Researcher: The target is a DUF1893 domain-containing protein from Congzhengia, possibly just one domain of it, and the binder is a 68-residue minibinder.

Target: MEFHVKQLLQQEGYSCVILSEDGTVFQSKKSGIAPLMDFIIKSQDKAREAADKVVGKSAALLFLKMGARRVYGQVMSEHAKKVFDAHGVNYSYGKLVPYIVNRRGDGMCPMEETVLETDDAETAYCLLCEKLKEMRNKEGTQA

Starting design: QKYDYRNPKGVAKEIMRRLDKEGLKSVSEDDVKFLLKAAYEQDDTVAIQLYYRALAALNSGDANFLYY

In silico complex, binder last:
Amino acid sequence: MEFHVKQLLQQEGYSCVILSEDGTVFQSKKSGIAPLMDFIIKSQDKAREAADKVVGKSAALLFLKMGARRVYGQVMSEHAKKVFDAHGVNYSYGKLVPYIVNRRGDGMCPMEETVLETDDAETAYCLLCEKLKEMRNKEGTQA
Amino acid sequence: QKYDYRNPKGVAKEIMRRLDKEGLKSVSEDDVKFLLKAAYEQDDTVAIQLYYRALAALNSGDANFLYY
């Protein structure tokens, strides 16, 4: 089967597709790194391959944590590429960009900034969990 | 000519502003697809990313689609 997760990414507006080591396919339309965090938290297995619409350094380090051996990014940042190069992960992309921009296009994506100074996947995971808690707490702390 | 194709970054920021303030109906998916091609021709990596974000919002049905 040719790189099937790339094909699945392009269907039905999915933002992320992950092939687990056990052969199951995880698909999500959630934004940002949420699909990756969902997989890490909920799955008992490692990833084999993945495709995502936007792969910055945060996504790259999370895919490394999952054990993904091949990753396709429709958009990939140079920071993400360096992570994959350093760790021998196979990757491809539709478009390589210097860095992932924020929603306004006037600066760097907050998740890219959050992990910019680390190359350790476990450290990145912890920093991103803290960042997501901050954002969730701003939206609604009355859970 | 509806958009200034010589300024893909500025057009992309305006598209994102419209999605935020005026909602999904203020932006045509076909227009964004055409603008994306023009951004590729100019290698405007900021505009390219914003247009992909706009397409994601249009495809998801959520104008506040967040990229983190």
């Amino acid at each position: 089967m040719e790189f099937h997760v790339k094909q699945l990414l392009q269907q039905e507006g999915y933002s992320c597709v992950i092939l687990s080591e056990d052969g199951t396919v995880f698909q999500s339309k959630k934004s940002g790194i949420a699909p990756l965090m969902d997989f890490i938290i909920k799955s008992q297995d490692k990833a084999r391959e993945a495709a995502d619409k936007v792969v910055g350094k945060s996504a790259a380090l999370l895919f490394l944590k999952m054990g993904a051996r091949r990753v396709y990014g429709q958009v990939m940042s140079e920071h993400a590429k360096k992570v994959f190069d350093a760790h021998g992960v196979n990757y491809s992309y539709g478009k390589l960009v210097p860095y992932i921009v924020n929603r306004r296009g006037d600066g760097m994506c907050p998740m890219e900034e959050t992990v910019l100074e680390t190359d350790d996947a476990e450290t990145a995971y912890c920093l991103l969990c803290e960042k997501l808690k901050e954002m969730r707490n701003k939206e609604g702390t009355q859970a | 000519q509806k958009y200034d194709y010589r300024n893909p970054k500025g057009v992309a920021k305006e598209i994102m502003r419209r999605l935020d303030k005026e909602g999904l109906k203020s932006v045509s998916e076909d227009d964004v697809k055409f603008l994306l091609k023009a951004a590729y021709e100019q290698d405007d990596t900021v505009a390219i990313q914003l247009y992909y974000r706009a397409l994601a919002a249009l495809n998801s049905g959520d104008a506040n689609f967040l990229y983190y």

How does the binder sit?

Modeller: Its third helix lies along the target's stretch from Val97 to Gly105, while its first helix meets target Arg103 and Gly105. All structures and binding effects here are computed estimates that only experiments could confirm. Each candidate is compared with the baseline, the best design so far.

Researcher: Binder Asp20 forms a salt bridge with target Arg103. If you tried D20W, what would you anticipate for binding?

Modeller: A large predicted decline, with no reliable pose. Tryptophan removes the charge and adds a bulky ring, which probably fits poorly beside the arginine.

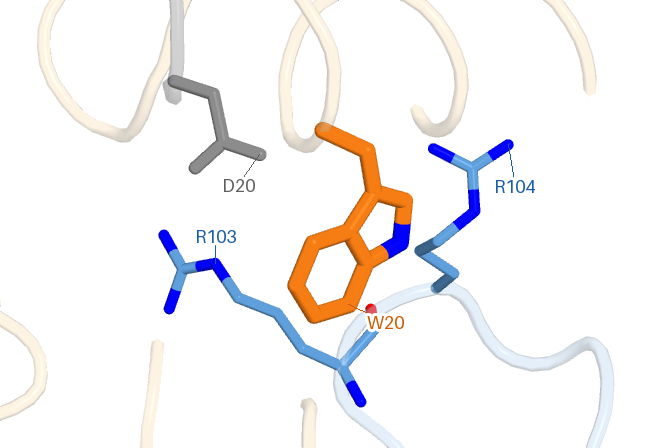
D20W overlaid on the baseline pose near target Arg103 and Arg104, with the old side chain gray, the new one orange and target residues blue. Only one of the repeated predictions is pictured each time, with dashes for its possible hydrogen bonds; the description keeps to bonds found in a majority of the models.

Researcher: Binder Thr45 rests on target Val97, and Val46 on target Val101 and Gly105. The binder's Leu66 and Tyr68 only graze the target. How is binding affected by T45L, V46S, L66H and Y68F?

Modeller: Very negatively, in the prediction, and no convincing complex forms. Serine may give up valine's nonpolar packing, though any of the four could be responsible.

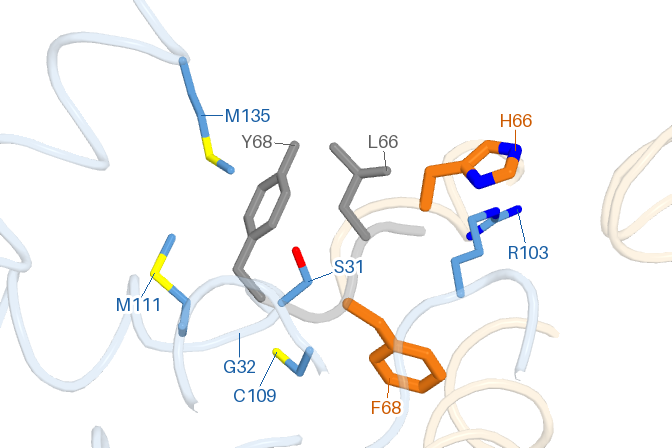
Y68F and L66H overlaid on the baseline pose near target Ser31, Arg103 and Met111.

Researcher: Binder Gln49 packs against target Val97, Ile100 and Val101 and hydrogen-bonds to the backbone of Tyr99 and Val101. The binder's Ala63 and Leu66 brush the target, and Asn64 has no steady partner. Tell me if Q49Y, A63H, N64Q and L66N compromise binding.

Modeller: Yes, predicted binding is badly compromised, and the placement becomes uncertain. I suspect position 49, since tyrosine cannot reproduce the amide's hydrogen-bonding geometry.

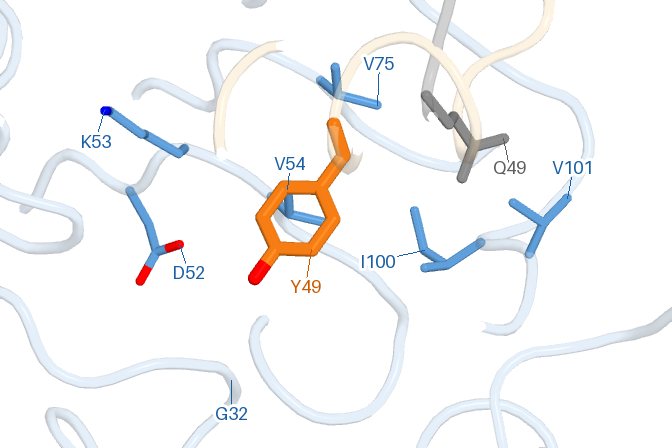
Q49Y overlaid on the baseline pose near target Val54, Ile100 and Val101.

Researcher: Binder Asp30 and Asn59 have no steady target contact, and Leu66 skims target Ser31, Gly32 and Arg103. What would you expect from D30S, N59H and L66E?

Modeller: A predicted decline. Binder His59 reaches target Gly13, and Glu66 makes a backbone hydrogen bond to target Ser31. However, binder Lys13 leaves target Gly105 and the Asp20 salt bridge opens, which may outweigh those gains.

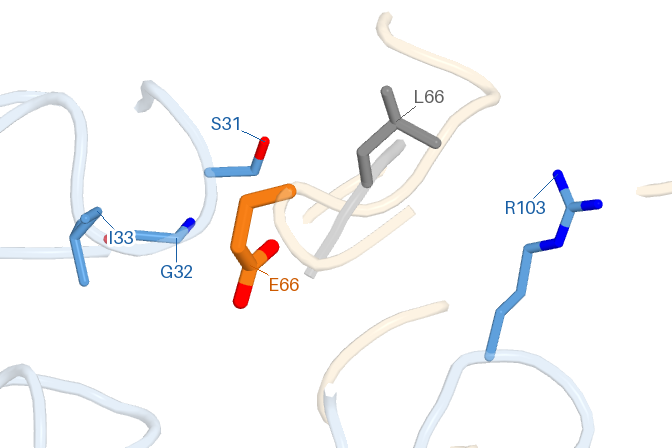
L66E near target Ser31, Gly32 and Arg103.

Researcher: Next to Gln49 and its hydrogen bonds, binder Leu50 covers target Arg103 and Gly105, and Tyr52 covers target Gln74 and Val75. How do Q49R, L50Q and Y52N affect binding?

Modeller: Very negatively, the model suggests, leaving no trustworthy pose. Replacing the amide and two packing side chains together probably dismantles the center of the interface.

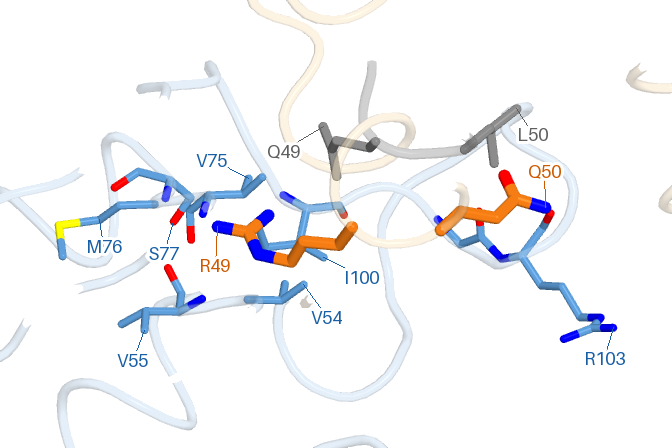
Q49R and L50Q overlaid on the baseline pose near target Val75, Ile100 and Arg103.

Researcher: Binder Met16 leans on target Arg103, while Val46 and Gln49 both touch target Val101. Tell me if M16E, V46D and Q49L compromise binding.

Modeller: Yes, severely, and the prediction settles on no clear arrangement. Leucine's side chain cannot hydrogen-bond, and aspartate brings charge to a nonpolar contact; either might explain it.

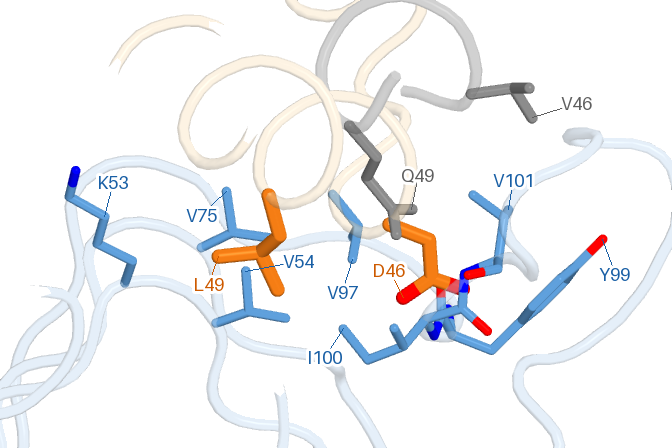
Q49L and V46D overlaid on the baseline pose near target Val97, Tyr99 and Val101.

Researcher: Binder Asp20 pairs with target Arg103, Val46 and Tyr52 pack against target valines, and Tyr68 just reaches target Met111 and its neighbors. What do you anticipate from D20F, V46R, Y52F and Y68L?

Modeller: A steep predicted decline, without a dependable pose. Another ring at 20 and a long, charged side chain at 46 are plausible causes, but neither is isolated.

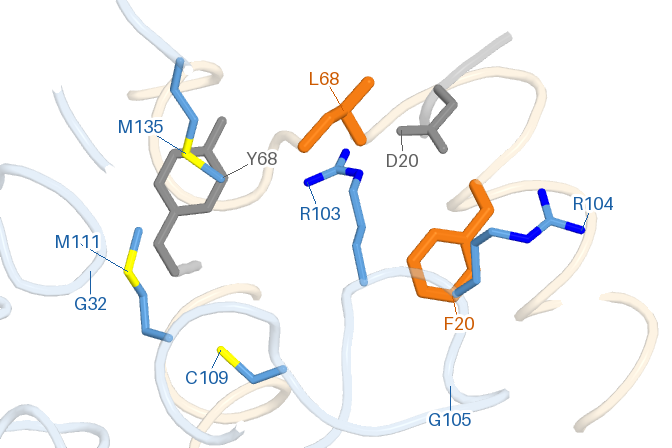
Y68L and D20F overlaid on the baseline pose near target Arg103, Cys109 and Met111.

Researcher: Binder Arg53 hydrogen-bonds to the backbone of target Val101 and Asn102 and lies against Arg103. Binder Tyr40 packs on target Lys95, Ile48 grazes it, and Gly10 has no steady contact. How is binding affected by G10A, Y40E, I48L and R53Q?

Modeller: It isn't, really, in the prediction, so the baseline stays. Binder Leu48 packs on target Lys95 as Glu40 draws away. Gln53 keeps the hydrogen bond to target Val101, although binder Val46 loses that residue. Gains and losses may cancel.

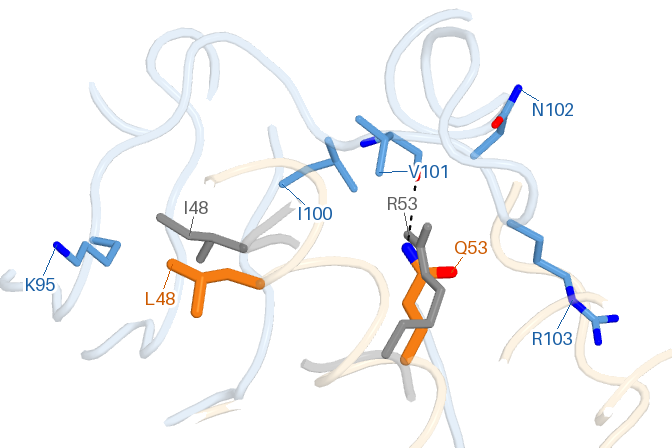
R53Q and I48L near target Lys95, Val101 and Asn102.

Researcher: Binder Asp20 bridges to target Arg103, Thr45 touches target Val97, Asn59 is free and Leu66 makes only glancing contacts. Tell me if D20E, T45D, N59H and L66E compromise binding.

Modeller: They don't; they strengthen predicted binding, and all four enter the baseline. Binder Asp45 still touches target Val97, His59 meets target Gly13, and Glu66 packs on target Arg103, which Glu20 now hardly reaches. Added negative charge may suit this lysine- and arginine-rich surface. Still, N59H and L66E fared worse alongside D30S, so the combination matters.

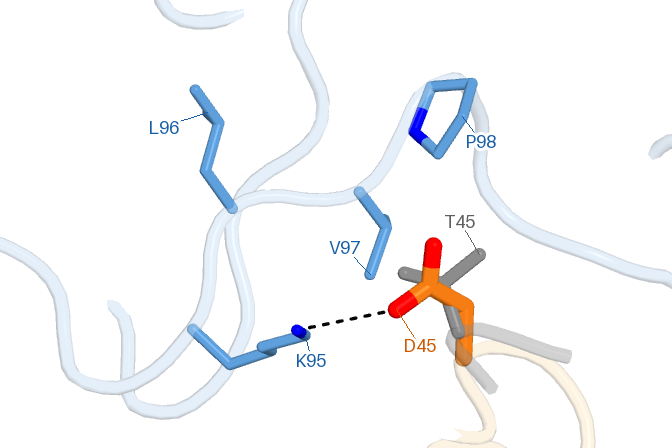
T45D near target Lys95, Val97 and Pro98.

Researcher: Now binder Ile48 packs on target Lys95, Phe65 on target Ser31, and Glu66 on target Arg103, which Met16 just brushes. What would you expect from M16F, I48A, F65Y and E66N?

Modeller: A large predicted decline, with the binder's position unresolved. Trimming Ile48 and neutralizing Glu66 could each weaken an edge of the interface.

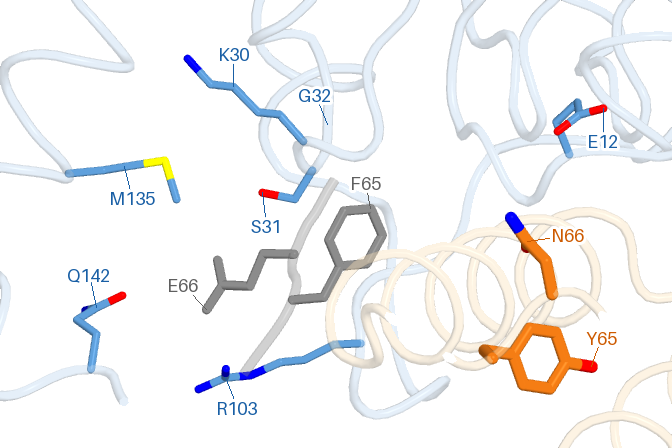
E66N and F65Y overlaid on the baseline pose near target Ser31, Gly32 and Arg103.

Researcher: Binder Gln49 still hydrogen-bonds to the backbone of target Tyr99 and Val101. How is binding affected by Q49W alone?

Modeller: Very negatively: no credible pose is predicted. This isolates position 49. Together with the tyrosine, arginine and leucine candidates, it suggests the site needs glutamine's size and its ability to both donate and accept hydrogen bonds.

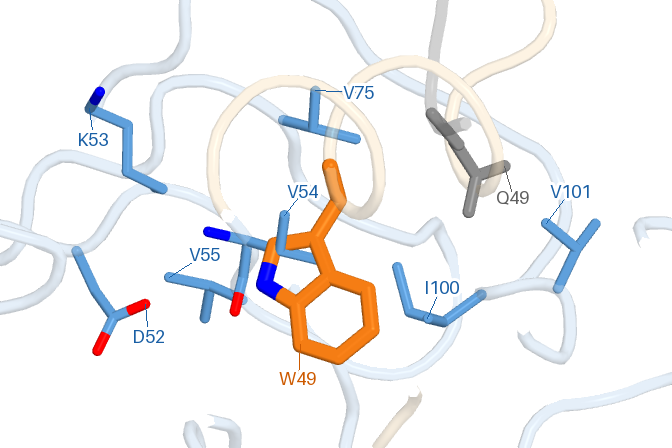
Q49W overlaid on the baseline pose near target Val54, Ile100 and Val101.

Researcher: Binder Ile48 touches target Lys95, Leu50 target Arg103 and Gly105, Ser60 target Lys29, and Phe65 target Ser31. Tell me if I48T, L50V, S60D and F65M compromise binding.

Modeller: Yes, heavily, and the model cannot place the binder with confidence. Threonine and valine are smaller and, being branched near the backbone, relatively poor helix formers, so the third helix may pack less well.

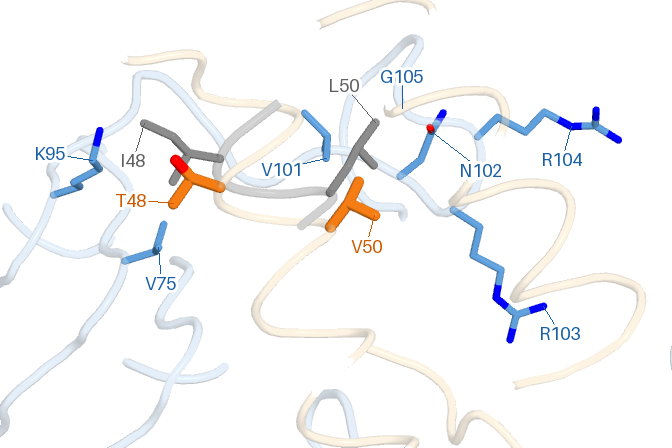
L50V and I48T near target Lys95, Arg103 and Gly105.

Researcher: Binder Tyr51 has no steady target contact. What do you anticipate from Y51F?

Modeller: A predicted improvement, which joins the baseline. Phe51 has no steady contact either, but neighboring Tyr52 gains one with target Lys53. Removing the hydroxyl may adjust the binder's own packing; the contacts alone don't establish why.

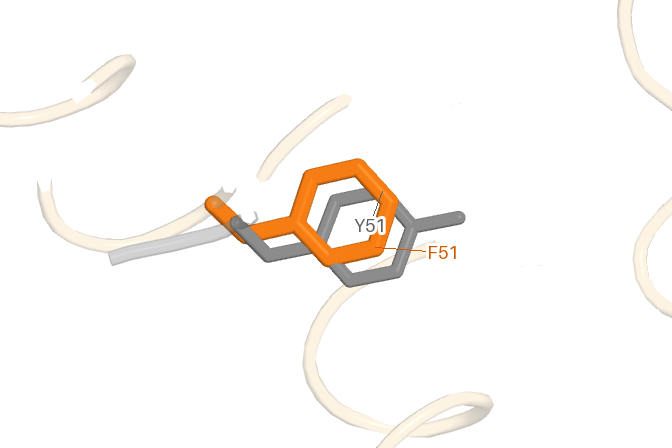
Y51F, with no target residue close enough to be drawn.

Researcher: Binder Lys13 touches target Gly105, Met16 grazes target Arg103, and Tyr67 rests on target Leu132. Binder Arg53 hydrogen-bonds to target Val101 and packs on Asn102 and Arg103. How do K13R, M16K, R53M and Y67F affect binding?

Modeller: Very negatively, by prediction, despite new contacts. Binder Arg13 hydrogen-bonds to the backbone of target Arg104 and Gly105, Met53 packs on target Val101 and Arg103, and Phe67 adds target Arg136. But binder Leu50 loses target Arg103, and Phe65 moves there from target Ser31. Binder Lys16 also lies against that arginine, where like charges may repel.

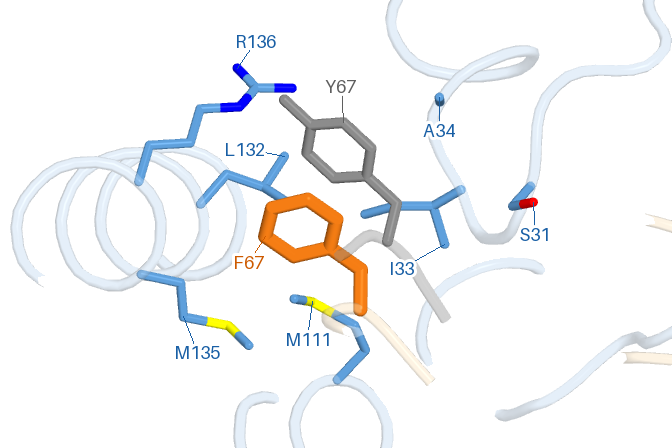
Y67F near target Ile33, Leu132 and Arg136.

Researcher: Binder Gln42 has no steady partner, Asp45 touches target Val97, and Arg53 hydrogen-bonds to target Val101. Tell me if Q42P, D45T and R53Q compromise binding.

Modeller: Yes, predicted binding falls sharply, with no secure pose. Threonine at 45 and glutamine at 53 were both compatible with a pose earlier, so proline distorting the second helix is my main suspect.

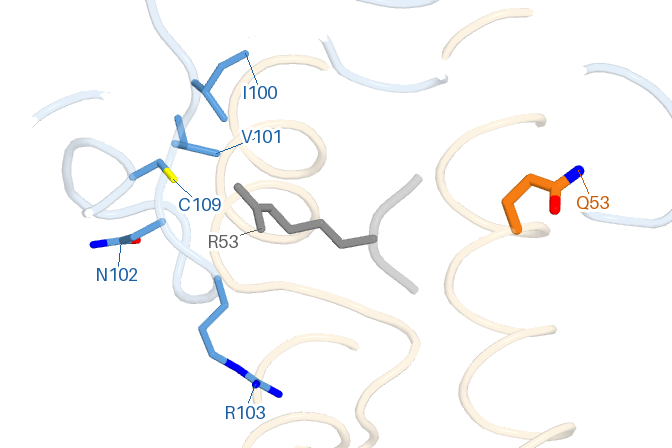
R53Q overlaid on the baseline pose near target Val101, Asn102 and Arg103.

Researcher: Binder Glu29 makes no steady contact, Arg53 lies along target Val101 to Arg103, and Asn64 skims target Arg103. What would you expect from E29I, R53M and N64D?

Modeller: A predicted improvement, and all three carry forward. Binder Met53, Val46 and Leu50 now pack on target Val101, and Met16 on target Arg103. That nonpolar cluster may outweigh lost contacts at binder His59 and Phe65, and Asp64's approach to the like-charged target Glu139. Ile29 stays off the interface. R53M also appeared in a much poorer candidate, so it can't take sole credit.

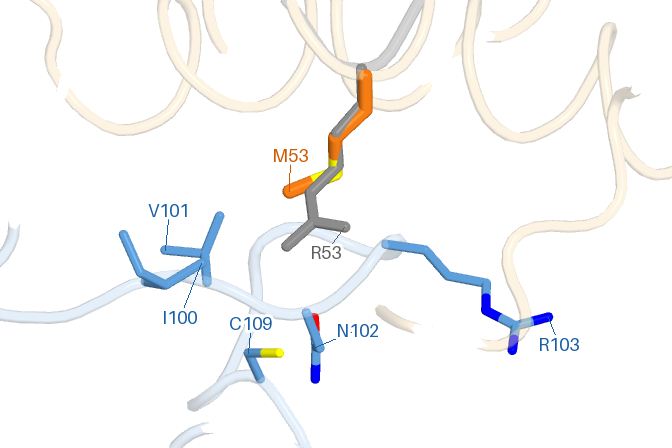
R53M near target Ile100, Val101 and Arg103.

Researcher: Binder Leu50 now sits against target Val101, Arg103 and Gly105. How is binding affected by L50F?

Modeller: Very negatively, according to the model. The ring trades target Val101 for Arg104. Although binder Tyr67 gains target Met135, Lys13 and Val46 lose target Gly105, and Glu66 loses its packing on target Arg136. The extra bulk probably pries the surfaces apart.

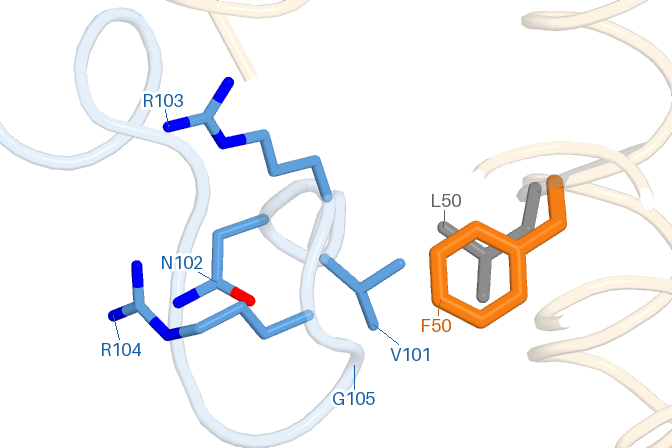
L50F near target Val101, Arg104 and Gly105.

Researcher: Binder Asp43 forms a salt bridge with target Lys95 and Glu66 with target Arg136, while Gln49 keeps its hydrogen bonds to the target backbone. Tell me if D43G, Q49R and E66Q compromise binding.

Modeller: Yes, greatly, and no reliable complex is predicted. Both bridging charges go along with the central amide, so the causes can't be separated.

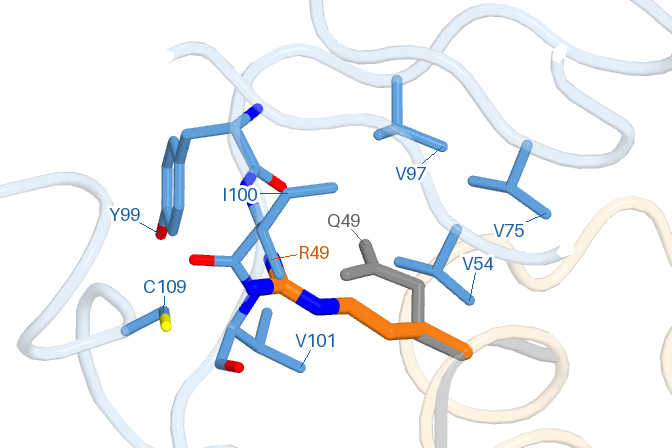
Q49R overlaid on the baseline pose near target Tyr99, Ile100 and Val101.

Researcher: Which design comes out best?

Modeller: The one carrying D20E, E29I, T45D, Y51F, R53M, N59H, N64D and L66E. Its predicted binding is far better than the starting design's, with a confidently modelled interface.

Final design: QKYDYRNPKGVAKEIMRRLEKEGLKSVSIDDVKFLLKAAYEQDDDVAIQLFYMALAALHSGDADFEYY

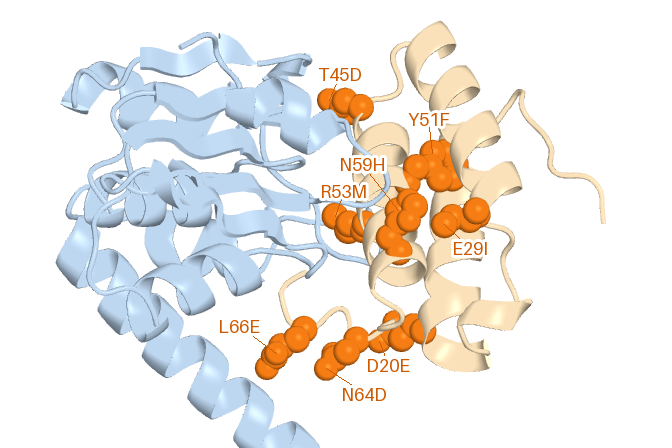
The final complex, with the target pale blue, the binder pale orange and side chains that differ from the start as orange spheres.

Researcher: So what does this target want from a binder?

Modeller: The predictions favor glutamine at binder position 49, hydrogen-bonding to the backbone of target Tyr99 and Val101, surrounded by moderately sized nonpolar side chains: Val46, Leu50 and Met53 against target Val101. Around that center, the best design places acids at 20, 43 and 66, pairing with target Arg103, Lys95 and Arg136. Binder Tyr52 covers target Val75, Tyr67 and Tyr68 pack around target Gly32, and phenylalanine is preferred to tyrosine at 51.

The clearest things to avoid are bulky rings at 20, 49 and 50, each damaging on its own in the predictions. Polar replacements for Val46, smaller residues at 48 and proline at 42 also look risky, though they only appear alongside other substitutions.